# Recognition of a Mixed Polar and Nonpolar Surface on UreE

A protein surface that mixes hydrocarbon, charged groups and exposed backbone poses several chemical problems at once. A partner must cover the nonpolar patches closely while compensating each polar group that it takes away from water. An antibody Fv faced such a site, made of strands, a helix and adjoining loops, on the urease accessory protein UreE from Sphingobacterium. All structures and binding effects described here were computed, and none was measured.

Target sequence: MIVTEITRNSRYEQIHKRHDLLAIEWYEATKRIQRLRTAEGMDIAIRLLGNTACLKEGDILYEDDEKVVIVTIRPCSVIKVIAADFLDIAYLCSEIGNKHLPLFVEANELLMPYERSMFEWLSKHGFGPELCERQLLYQLNANVGSRHHEQLKFSTKNISIMIDSK

Starting antibody: VH: EVQLVQSGAEVKKPGESLKISCKGSGYRFTLYWIGWVRQMPGKGLEWMGIILPLDDYTRYSPSFQGQVTISADKSISTAYLQWSSLKASDTAMYYCAREGQGGYLGGALLYWGQGTLVTVSS VL: QSVLTQPPSVSGAPGQRVTISCTGSSSNIGGGNYVHWYQQLPGTAPKLLIYGNNKRLSGVPDRFSGSKSGTSASLAITGLQSEDEADYYCQSGDSSTDASVFGGGTKLTVL

Predicted complex (target, then binder):
């Protein structure tokens, strides 16, 4: 089975058929070319073209009369930082970007895959990091295969971070 | 419910090795620091060191660095405190304790084991 | 010798206020490290009372309070009761050792 584009997501439709999950790691979501296997053993070849750059939670990759194949991102050990001060958040995002480490955002939470030196750095700099098990879904710096310089836009009243696509 | 259950009391002779255990339950074992605390008879609490089972990273008090080994087996949710050669001065009560997380709880020993009495005498 | 200094003992009559001091240095209490307080009843494991300088753990009576100033911290117990008779320990991280440390402990006697 070869997937060259993704046009459907379970966020926008409900499917009452049997779900065959394609469980992936967060770092597999941005690989344009890869081979994966569903929970039921179906082989999926990913070959994304054009501006479709990543797999997302809930993406529907295949459907027949019996089942639908849906992407799910496996929970992992993450570092969580609660965003309370805009300047501290901006500094943190800059430091993580300079280290080429992935950064994710949900509401007022900054999330990172666990890495010991990062946890220590955050602790020593007073960011109060916590460890938890979470899905890493909304990556701010998602261009793993190539670097694109994007203009960031911040709301001064929100912890929302927007990245302009190039 | 969070519980830390320690191995039973030990009676040993100087020069013998020993490994005592602390089994955690009721929480995600790998995500929390486990510390060890010594209390010699009639004396106060002494912070020995901690481990994060997620990556086996350890830190020791200078007084205990090189004197004991702290380890964990995450497959059975168990932390360990180990001596290669016991001394009479190791006679003490040993507690394991799990740290809190988040905000003001960092570094605080929130849940405690029941203690393991180690007696070292000739 | 403990890095954090506590009085070996304090005493008070029922209903009175007592305080227990914990004196450290710029490498621990004075370096922005949180102070935590523990109660140990005879023959039992210690239990956390106060964390993050002044936050009471759920279930700890309002008569227990903590404070921190400079290189020192204090545990105050008001309305002293006979069940408060125990050993009390402060704890702080220490930047010079990259580790943590307890105070020497204070025996509280209720007269």
């Amino acid at each position: 089975m070869i997937v060259t584009e993704i046009t459907r997501n379970s966020r926008y439709e409900q499917i009452h058929k049997r779900h065959d999950l394609l469980a992936i790691e967060w770092y597999e979501a941005t690989k344009r070319i890869q081979r994966l296997r569903t929970a039921e053993g179906m082989d999926i070849a990913i070959r994304l073209l054009g501006n479709t750059a990543c797999l997302k939670e809930g993406d529907i990759l295949y459907e027949d009369d019996e089942k639908v194949v849906i992407v799910t991102i496996r929970p992992c050990s993450v570092i969580k930082v609660i965003a309370a001060d805009f300047l501290d958040i901006a500094y943190l995002c800059s430091e993580i970007g300079n280290k080429h480490l992935p950064l994710f955002v949900e509401a007022n939470e900054l999330l990172m895959p666990y890495e010991r030196s990062m946890f220590e750095w955050l602790s020593k700099h007073g960011f109060g990091p916590e460890l938890c098990e979470r899905q890493l879904l909304y990556q701010l710096n998602a261009n793993v295969g190539s670097r694109h310089h994007e203009q960031l836009k911040f709301s001064t009243k929100n912890i929302s971070i927007m990245i302009d696509s190039k | 419910e969070v519980q830390l259950v320690q191995s039973g009391a030990e009676v040993k002779k100087p020069g013998e090795s020993l490994k005592i255990s602390c089994k955690g339950s009721g929480y995600r074992f790998t995500l929390y620091w486990i510390g060890w605390v010594r209390q010699m008879p009639g004396k106060g609490l002494e912070w020995m060191g901690i481990i994060l089972p997620l990556d086996d990273y350890t830190r020791y008090s200078p007084s205990f660095q090189g004197q004991v080994t702290i380890s964990a087996d995450k497959s059975i949710s168990t932390a360990y405190l180990q001596w290669s050669s016991l001394k009479a001065s190791d006679t003490a009560m040993y507690y394991c304790a799990r740290e809190g997380q988040g905000g003001y709880l960092g570094g605080a020993l929130l849940y405690w084991g029941q203690g393991t009495l180690v007696t070292v005498s000739s | 010798q403990s890095v954090l200094t506590q009085p070996p003992s304090v005493s008070g009559a029922p209903g009175q206020r007592v305080t227990i001091s914990c004196t450290g240095s710029s490498s621990n209490i004075g370096g922005g490290n949180y102070v935590h307080w523990y109660q140990q009843l005879p023959g039992t494991a210690p239990k956390l009372l106060i964390y993050g300088n002044n936050k009471r753990l759920s279930g700890v009576p309002d008569r227990f309070s903590g404070s921190k100033s400079g290189t020192s911290a204090s545990l105050a117990i008001t309305g002293l009761q006979s069940e408060d008779e125990a050993d009390y320990y402060c704890q702080s991280g220490d930047s010079s050792t990259d580790a943590s440390v307890f105070g020497g402990g204070t025996k509280l006697t209720v007269l």

Residues are numbered sequentially along each chain, without an antibody numbering scheme, and the antibody's are marked heavy or light.

In the starting model, heavy Arg28 of CDR-H1 formed a salt bridge with target Glu133, and heavy Leu31 lay against target Leu131 and Cys132. In CDR-H2, heavy Leu52, Leu54 and Asp55 gathered around target Tyr114, while heavy Tyr57 rested on target Arg116. Heavy Gln101 of CDR-H3 hydrogen-bonded to the backbone of target Leu131. Each mutant was compared with its parent, the best design up to that point.

## 1. Heavy Leu54→Asn

For heavy Leu54→Asn, the model predicted greatly impaired binding. In the parent, this CDR-H2 leucine lay against target Ser77 and Tyr114, whereas the mutant could not be placed reliably on the target. Asparagine is close to leucine in size but ends in a polar amide, which probably made a poor cover for the tyrosine ring. Leucine was kept.

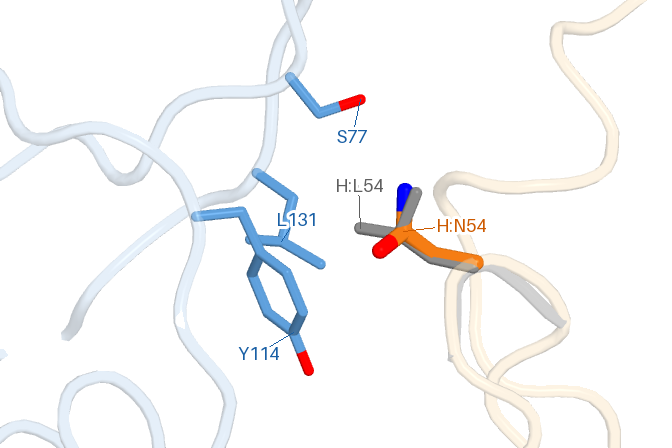
Heavy Leu54→Asn overlaid on the parent's pose, with the old side chain gray, the new one orange, and target Ser77, Tyr114 and Leu131 blue. Here and below, any dashes link polar atoms that lie close in one sampled model; some don't hold up in repeat predictions, and the text doesn't count them.

## 2. Heavy Gln101→Arg and Gly103→Tyr

Next to the parent, the mutant carrying heavy Gln101→Arg and Gly103→Tyr was predicted to bind far worse. The glutamine had bonded to the backbone of target Leu131, while the glycine had no lasting contact. No dependable complex emerged. Arginine may have spoiled the hydrogen bond, or tyrosine may have crowded CDR-H3, but their effects could not be separated and both were dropped.

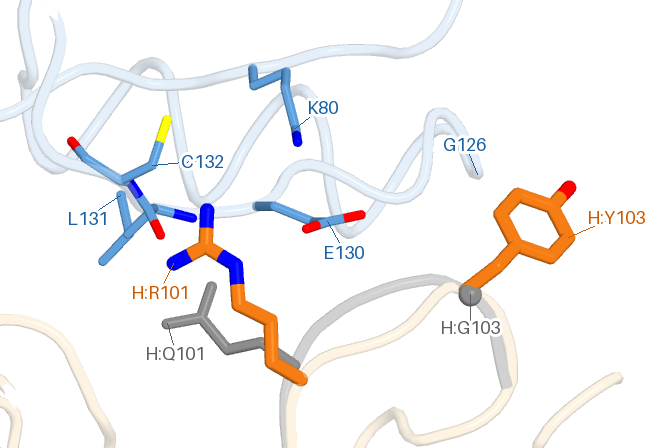
Heavy Gln101→Arg and Gly103→Tyr overlaid on the parent's pose, with target Gly126, Glu130 and Leu131.

## 3. Heavy Asp55→Glu and Gly102→His

The computed expectation was that heavy Asp55→Glu with Gly102→His would weaken binding severely. The aspartate had both touched and hydrogen-bonded to target Tyr114, and the CDR-H3 glycine had grazed target Glu130. The mutant's placement was uncertain. Glutamate carries the same charge one methylene farther out, and histidine adds a ring where there was no side chain, so either could have disturbed a close fit. The parent stood.

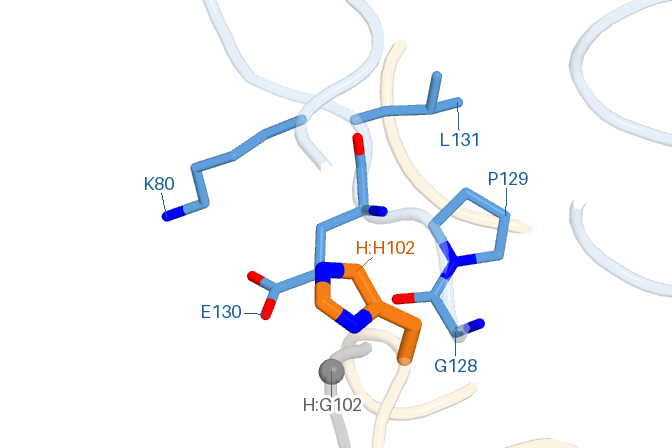
Heavy Gly102→His superimposed on the parent's pose, near target Gly128, Pro129 and Glu130.

## 4. Heavy Asp55→Tyr

With heavy Asp55→Tyr, the modelled interaction was badly undermined. No trustworthy arrangement remained to show what replaced the hydrogen bond to target Tyr114. Since this change was made alone, it suggested that a compact carboxylate suited the region around target Tyr114 and the positive Arg116 much better than a large neutral ring. Aspartate stayed.

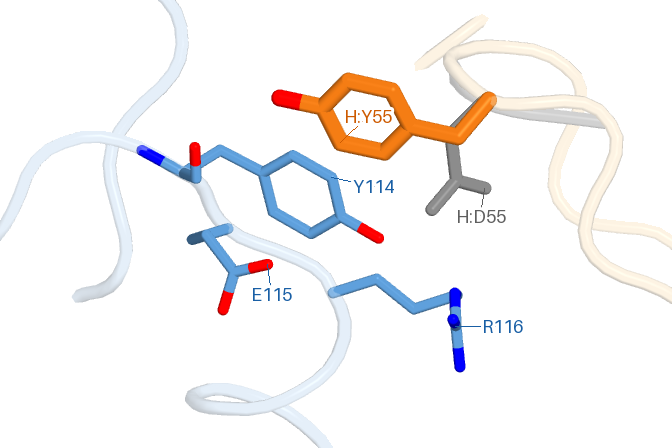
Heavy Asp55→Tyr laid onto the parent's pose, beside target Tyr114, Glu115 and Arg116.

## 5. Heavy Leu54→Arg

The calculation for heavy Leu54→Arg returned sharply impaired binding. The leucine's contacts with target Ser77 and Tyr114 gave way to an unresolved complex. Although arginine has a hydrocarbon stem, its extra length and a charge that is costly to bury probably made it a poor substitute. The change was discarded.

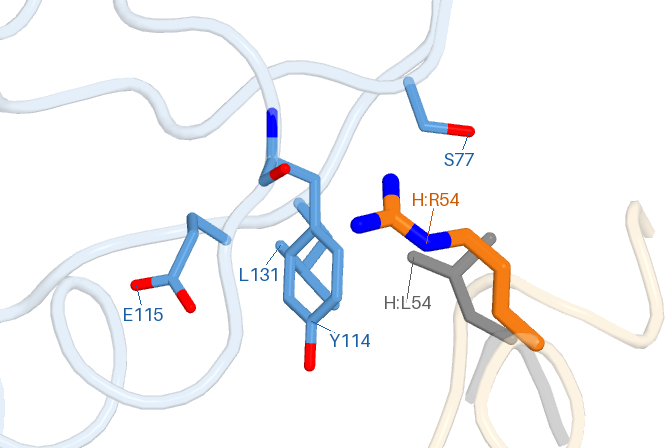
Heavy Leu54→Arg overlaid on the parent's pose, with target Ser77, Tyr114 and Glu115.

## 6. Heavy Leu54→Phe

Compared with the parent, the heavy Leu54→Phe mutant was predicted to bind far less well. It found no convincing position on the target, although the side chain remained nonpolar. Together with the asparagine and arginine results, this implied that the surface at target Ser77 and Tyr114 selected for leucine's size and branched shape as well as its hydrophobicity. The parent was retained.

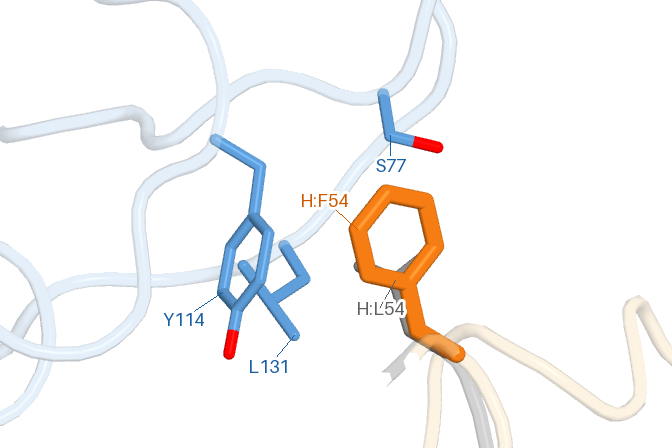
Heavy Leu54→Phe superimposed on the parent's pose, with target Ser77, Tyr114 and Leu131.

## 7. Heavy Leu31→Phe and Gly103→Lys

Heavy Leu31→Phe with Gly103→Lys was expected, on computation, to strengthen binding greatly. In CDR-H1, phenylalanine kept the leucine's contacts with target Leu131 and Cys132 and extended to Ser77 and Glu133. In CDR-H3, lysine hydrogen-bonded to the backbone of target Gly126, where glycine had held nothing steadily. Elsewhere, heavy Arg59 gained a salt bridge with target Glu120, and heavy Gln101 settled against target Glu130.

The broad ring plausibly covered more of the strand, while the long, flexible lysine brought a hydrogen-bond donor within reach of the loop. This comparison could not divide the credit. The double mutant became the parent.

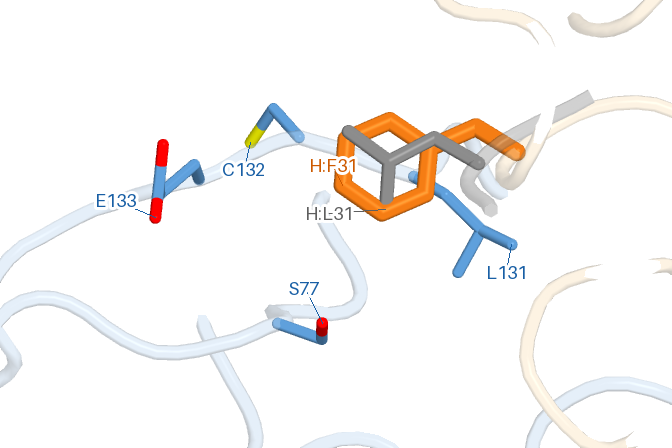
Heavy Leu31→Phe with target Ser77, Leu131, Cys132 and Glu133.

## 8. Heavy Leu54→Tyr and Lys103→Thr

Owing to heavy Leu54→Tyr and Lys103→Thr, the predicted interaction was severely undermined. The changes replaced the residues that engaged target Ser77, Tyr114 and the Gly126 backbone, and the new contacts could not be established. Threonine was probably too short to span lysine's distance, but a ring at heavy position 54 had already fared badly alone and might have explained the whole loss. Neither was carried forward.

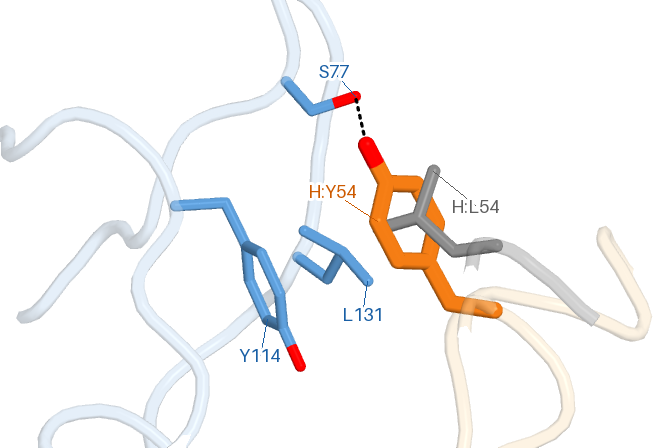
Heavy Leu54→Tyr with target Ser77, Tyr114 and Leu131.

## 9. Heavy Phe31→Lys and Asp55→Glu

For heavy Phe31→Lys with Asp55→Glu, the model indicated greatly impaired binding. In the parent, the ring covered the target strand from Leu131 to Glu133, and the aspartate now paired with target Arg116 as well as bonding to Tyr114. The mutant had no well-defined binding mode. Lysine put a charge in place of a flat nonpolar face, and glutamate may have overshot its partners. Either could have been responsible, and both were rejected.

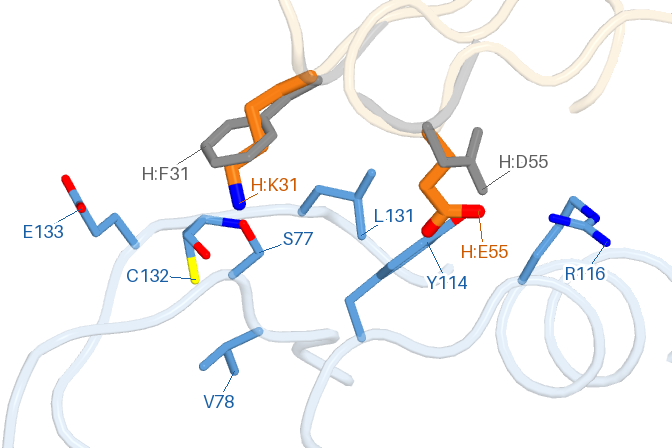
Heavy Phe31→Lys and Asp55→Glu laid onto the parent's pose, with target Tyr114, Arg116, Leu131, Cys132 and Glu133.

## 10. Heavy Gln101→Leu

Beside the parent, the heavy Gln101→Leu mutant was computed to bind far worse. Glutamine had rested on target Glu130 and bonded to the Leu131 backbone, but the mutant could not be positioned with any certainty. Leucine offers similar bulk with no side-chain donor or acceptor, which pointed to the hydrogen bond as the important feature. Glutamine was kept.

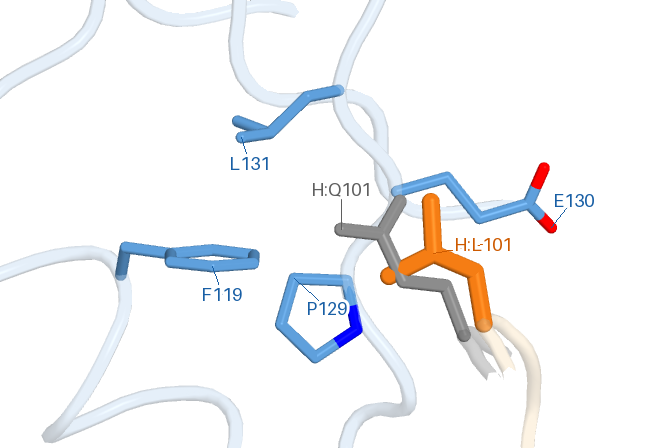
Heavy Gln101→Leu overlaid on the parent's pose, with target Phe119, Glu130 and Leu131.

## 11. Heavy Phe31→Tyr and Gly102→Tyr

The prediction was that heavy Phe31→Tyr with Gly102→Tyr would weaken binding greatly. Heavy Tyr31 still met target Leu131 and Cys132 but lost phenylalanine's contacts with Ser77 and Glu133. Heavy Tyr102 found no stable partner, whereas glycine had brushed target Gly128, Pro129 and Glu130. Heavy Lys103 now leaned on target Gly126 without its hydrogen bond.

The added hydroxyl may have shifted the CDR-H1 ring, or the loss of glycine may have reshaped CDR-H3. The cause remained open, and the parent was unchanged.

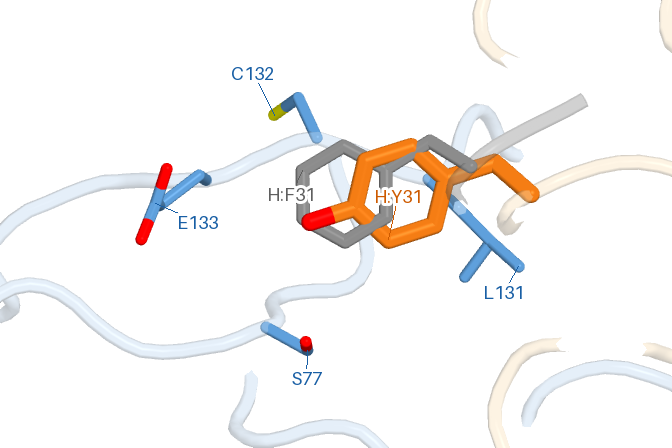
Heavy Phe31→Tyr beside target Ser77, Leu131, Cys132 and Glu133.

## 12. Light Ser95→Asp

Through light Ser95→Asp, the modelled interaction was reinforced. The CDR-L3 serine had made no persistent contact, whereas aspartate formed a salt bridge with Lys124 on the target helix. The gain probably came from giving that positive charge a partner without sacrificing an existing contact. This mutant became the parent, with heavy Phe31 and Lys103 still in place.

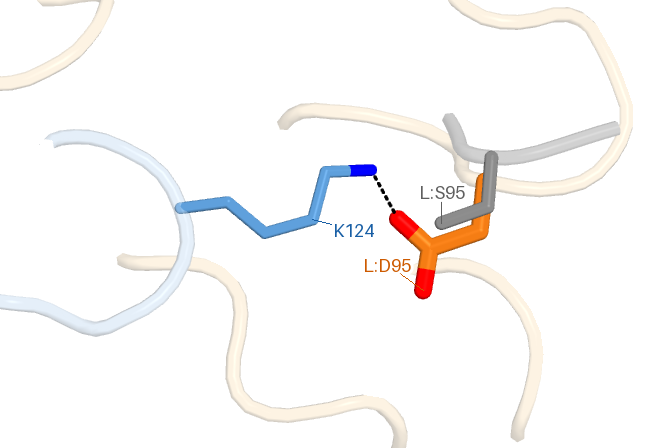
Light Ser95→Asp with target Lys124.

## 13. Heavy Phe31→Leu

The model's result for heavy Phe31→Leu was impaired binding. Leucine preserved the contacts with target Leu131 and Cys132 but no longer reached Glu133. New packing of heavy Arg28 against target Glu133, and of heavy Gln101 against target Leu131, evidently did not compensate. This reversal isolated a benefit of phenylalanine, probably its wider coverage of the strand, although it left the share of heavy Lys103 unsettled. Phenylalanine stayed.

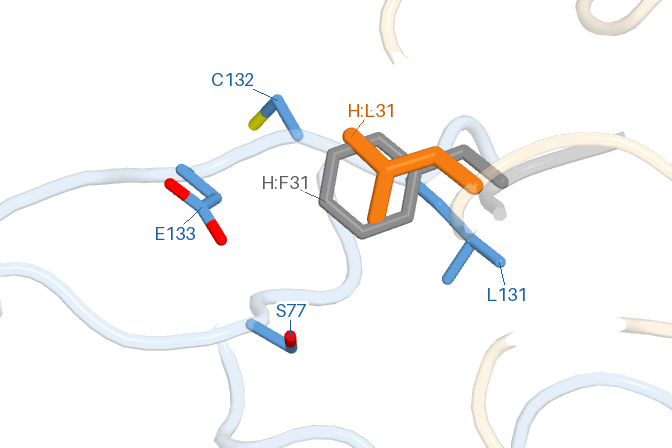
Heavy Phe31→Leu near target Ser77, Leu131, Cys132 and Glu133.

## 14. Heavy Gln101→Asp

Relative to the parent, the heavy Gln101→Asp mutant was predicted to bind far more weakly. Glutamine's hold on target Glu130 and the Leu131 backbone had no clear counterpart, since no reliable complex was obtained. Aspartate is shorter, lacks the amide donor and would bring a negative charge near target Glu130. As with leucine, and possibly arginine, the likely problem was the loss of a neutral hydrogen-bonding group of suitable reach. The change was dropped.

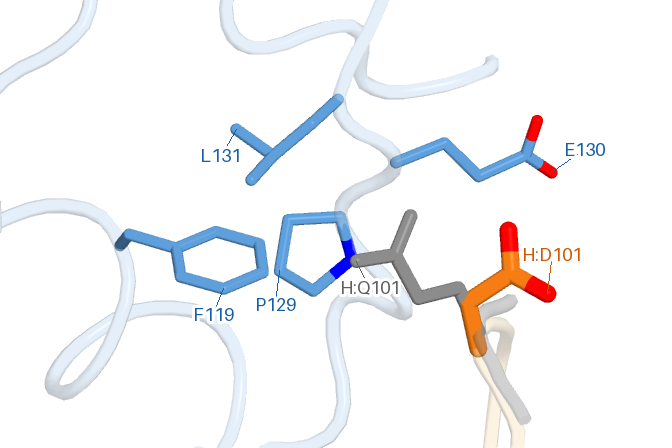
Heavy Gln101→Asp superimposed on the parent's pose, with target Phe119, Glu130 and Leu131.

## 15. Light Asp98→Lys

Light Asp98→Lys was expected to weaken binding. This CDR-L3 aspartate had made only glancing contact with target Lys124, and lysine kept no steady contact at all. Heavy Gln101 gained packing against target Phe119, and the backbone of light Gly31 bonded to target Lys124, so the contacts alone did not explain the loss. Reversing a charge near that lysine may have turned attraction into repulsion. The parent was retained.

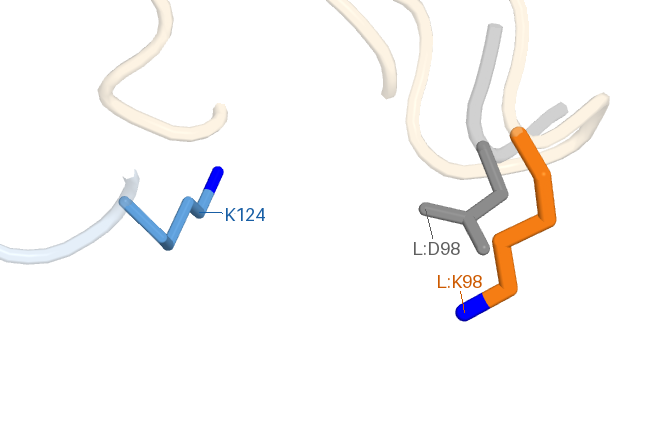
Light Asp98→Lys with target Lys124.

## The resulting design and the demands of the site

The best design overall was mutant 12, which carried heavy Leu31→Phe, heavy Gly103→Lys and light Ser95→Asp. It was predicted to bind far better than the starting antibody, and its interface was modelled with confidence.

Final antibody: VH: EVQLVQSGAEVKKPGESLKISCKGSGYRFTFYWIGWVRQMPGKGLEWMGIILPLDDYTRYSPSFQGQVTISADKSISTAYLQWSSLKASDTAMYYCAREGQGKYLGGALLYWGQGTLVTVSS VL: QSVLTQPPSVSGAPGQRVTISCTGSSSNIGGGNYVHWYQQLPGTAPKLLIYGNNKRLSGVPDRFSGSKSGTSASLAITGLQSEDEADYYCQSGDDSTDASVFGGGTKLTVL

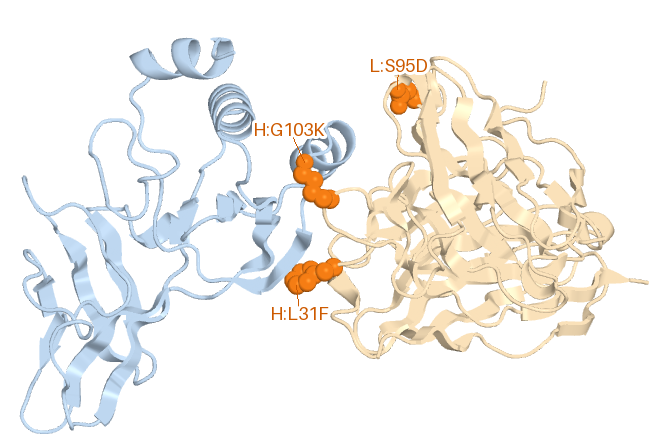
The whole final complex, with the target pale blue, the antibody pale orange and the side chains that differ from the start as orange spheres.

At the nonpolar contacts, the predictions favored side chains matched in shape: phenylalanine at heavy 31 over target Leu131 to Glu133, and leucine at heavy 54 against target Ser77 and Tyr114. At the polar contacts, they favored a short carboxylate at heavy 55 for target Tyr114 and Arg116, and glutamine's amide at heavy 101 for the target Leu131 backbone. The best design also had a long donor, heavy Lys103, at the target Gly126 backbone, although its contribution was never isolated.

Around these positions, the predictions favored complementary charge, notably aspartates at light 95 and 98 near target Lys124. Heavy Arg28 and Arg59 paired with target Glu133 and Glu120, respectively, and heavy Leu52 and Tyr57 added packing, but none of these was varied.

The predictions argued against polar, charged or aromatic replacements at heavy 54, a bulky ring at heavy 55, loss of the amide at heavy 101 and a positive charge at light 98. Large residues in place of heavy Gly102 also fared poorly, though they were tried only alongside other changes.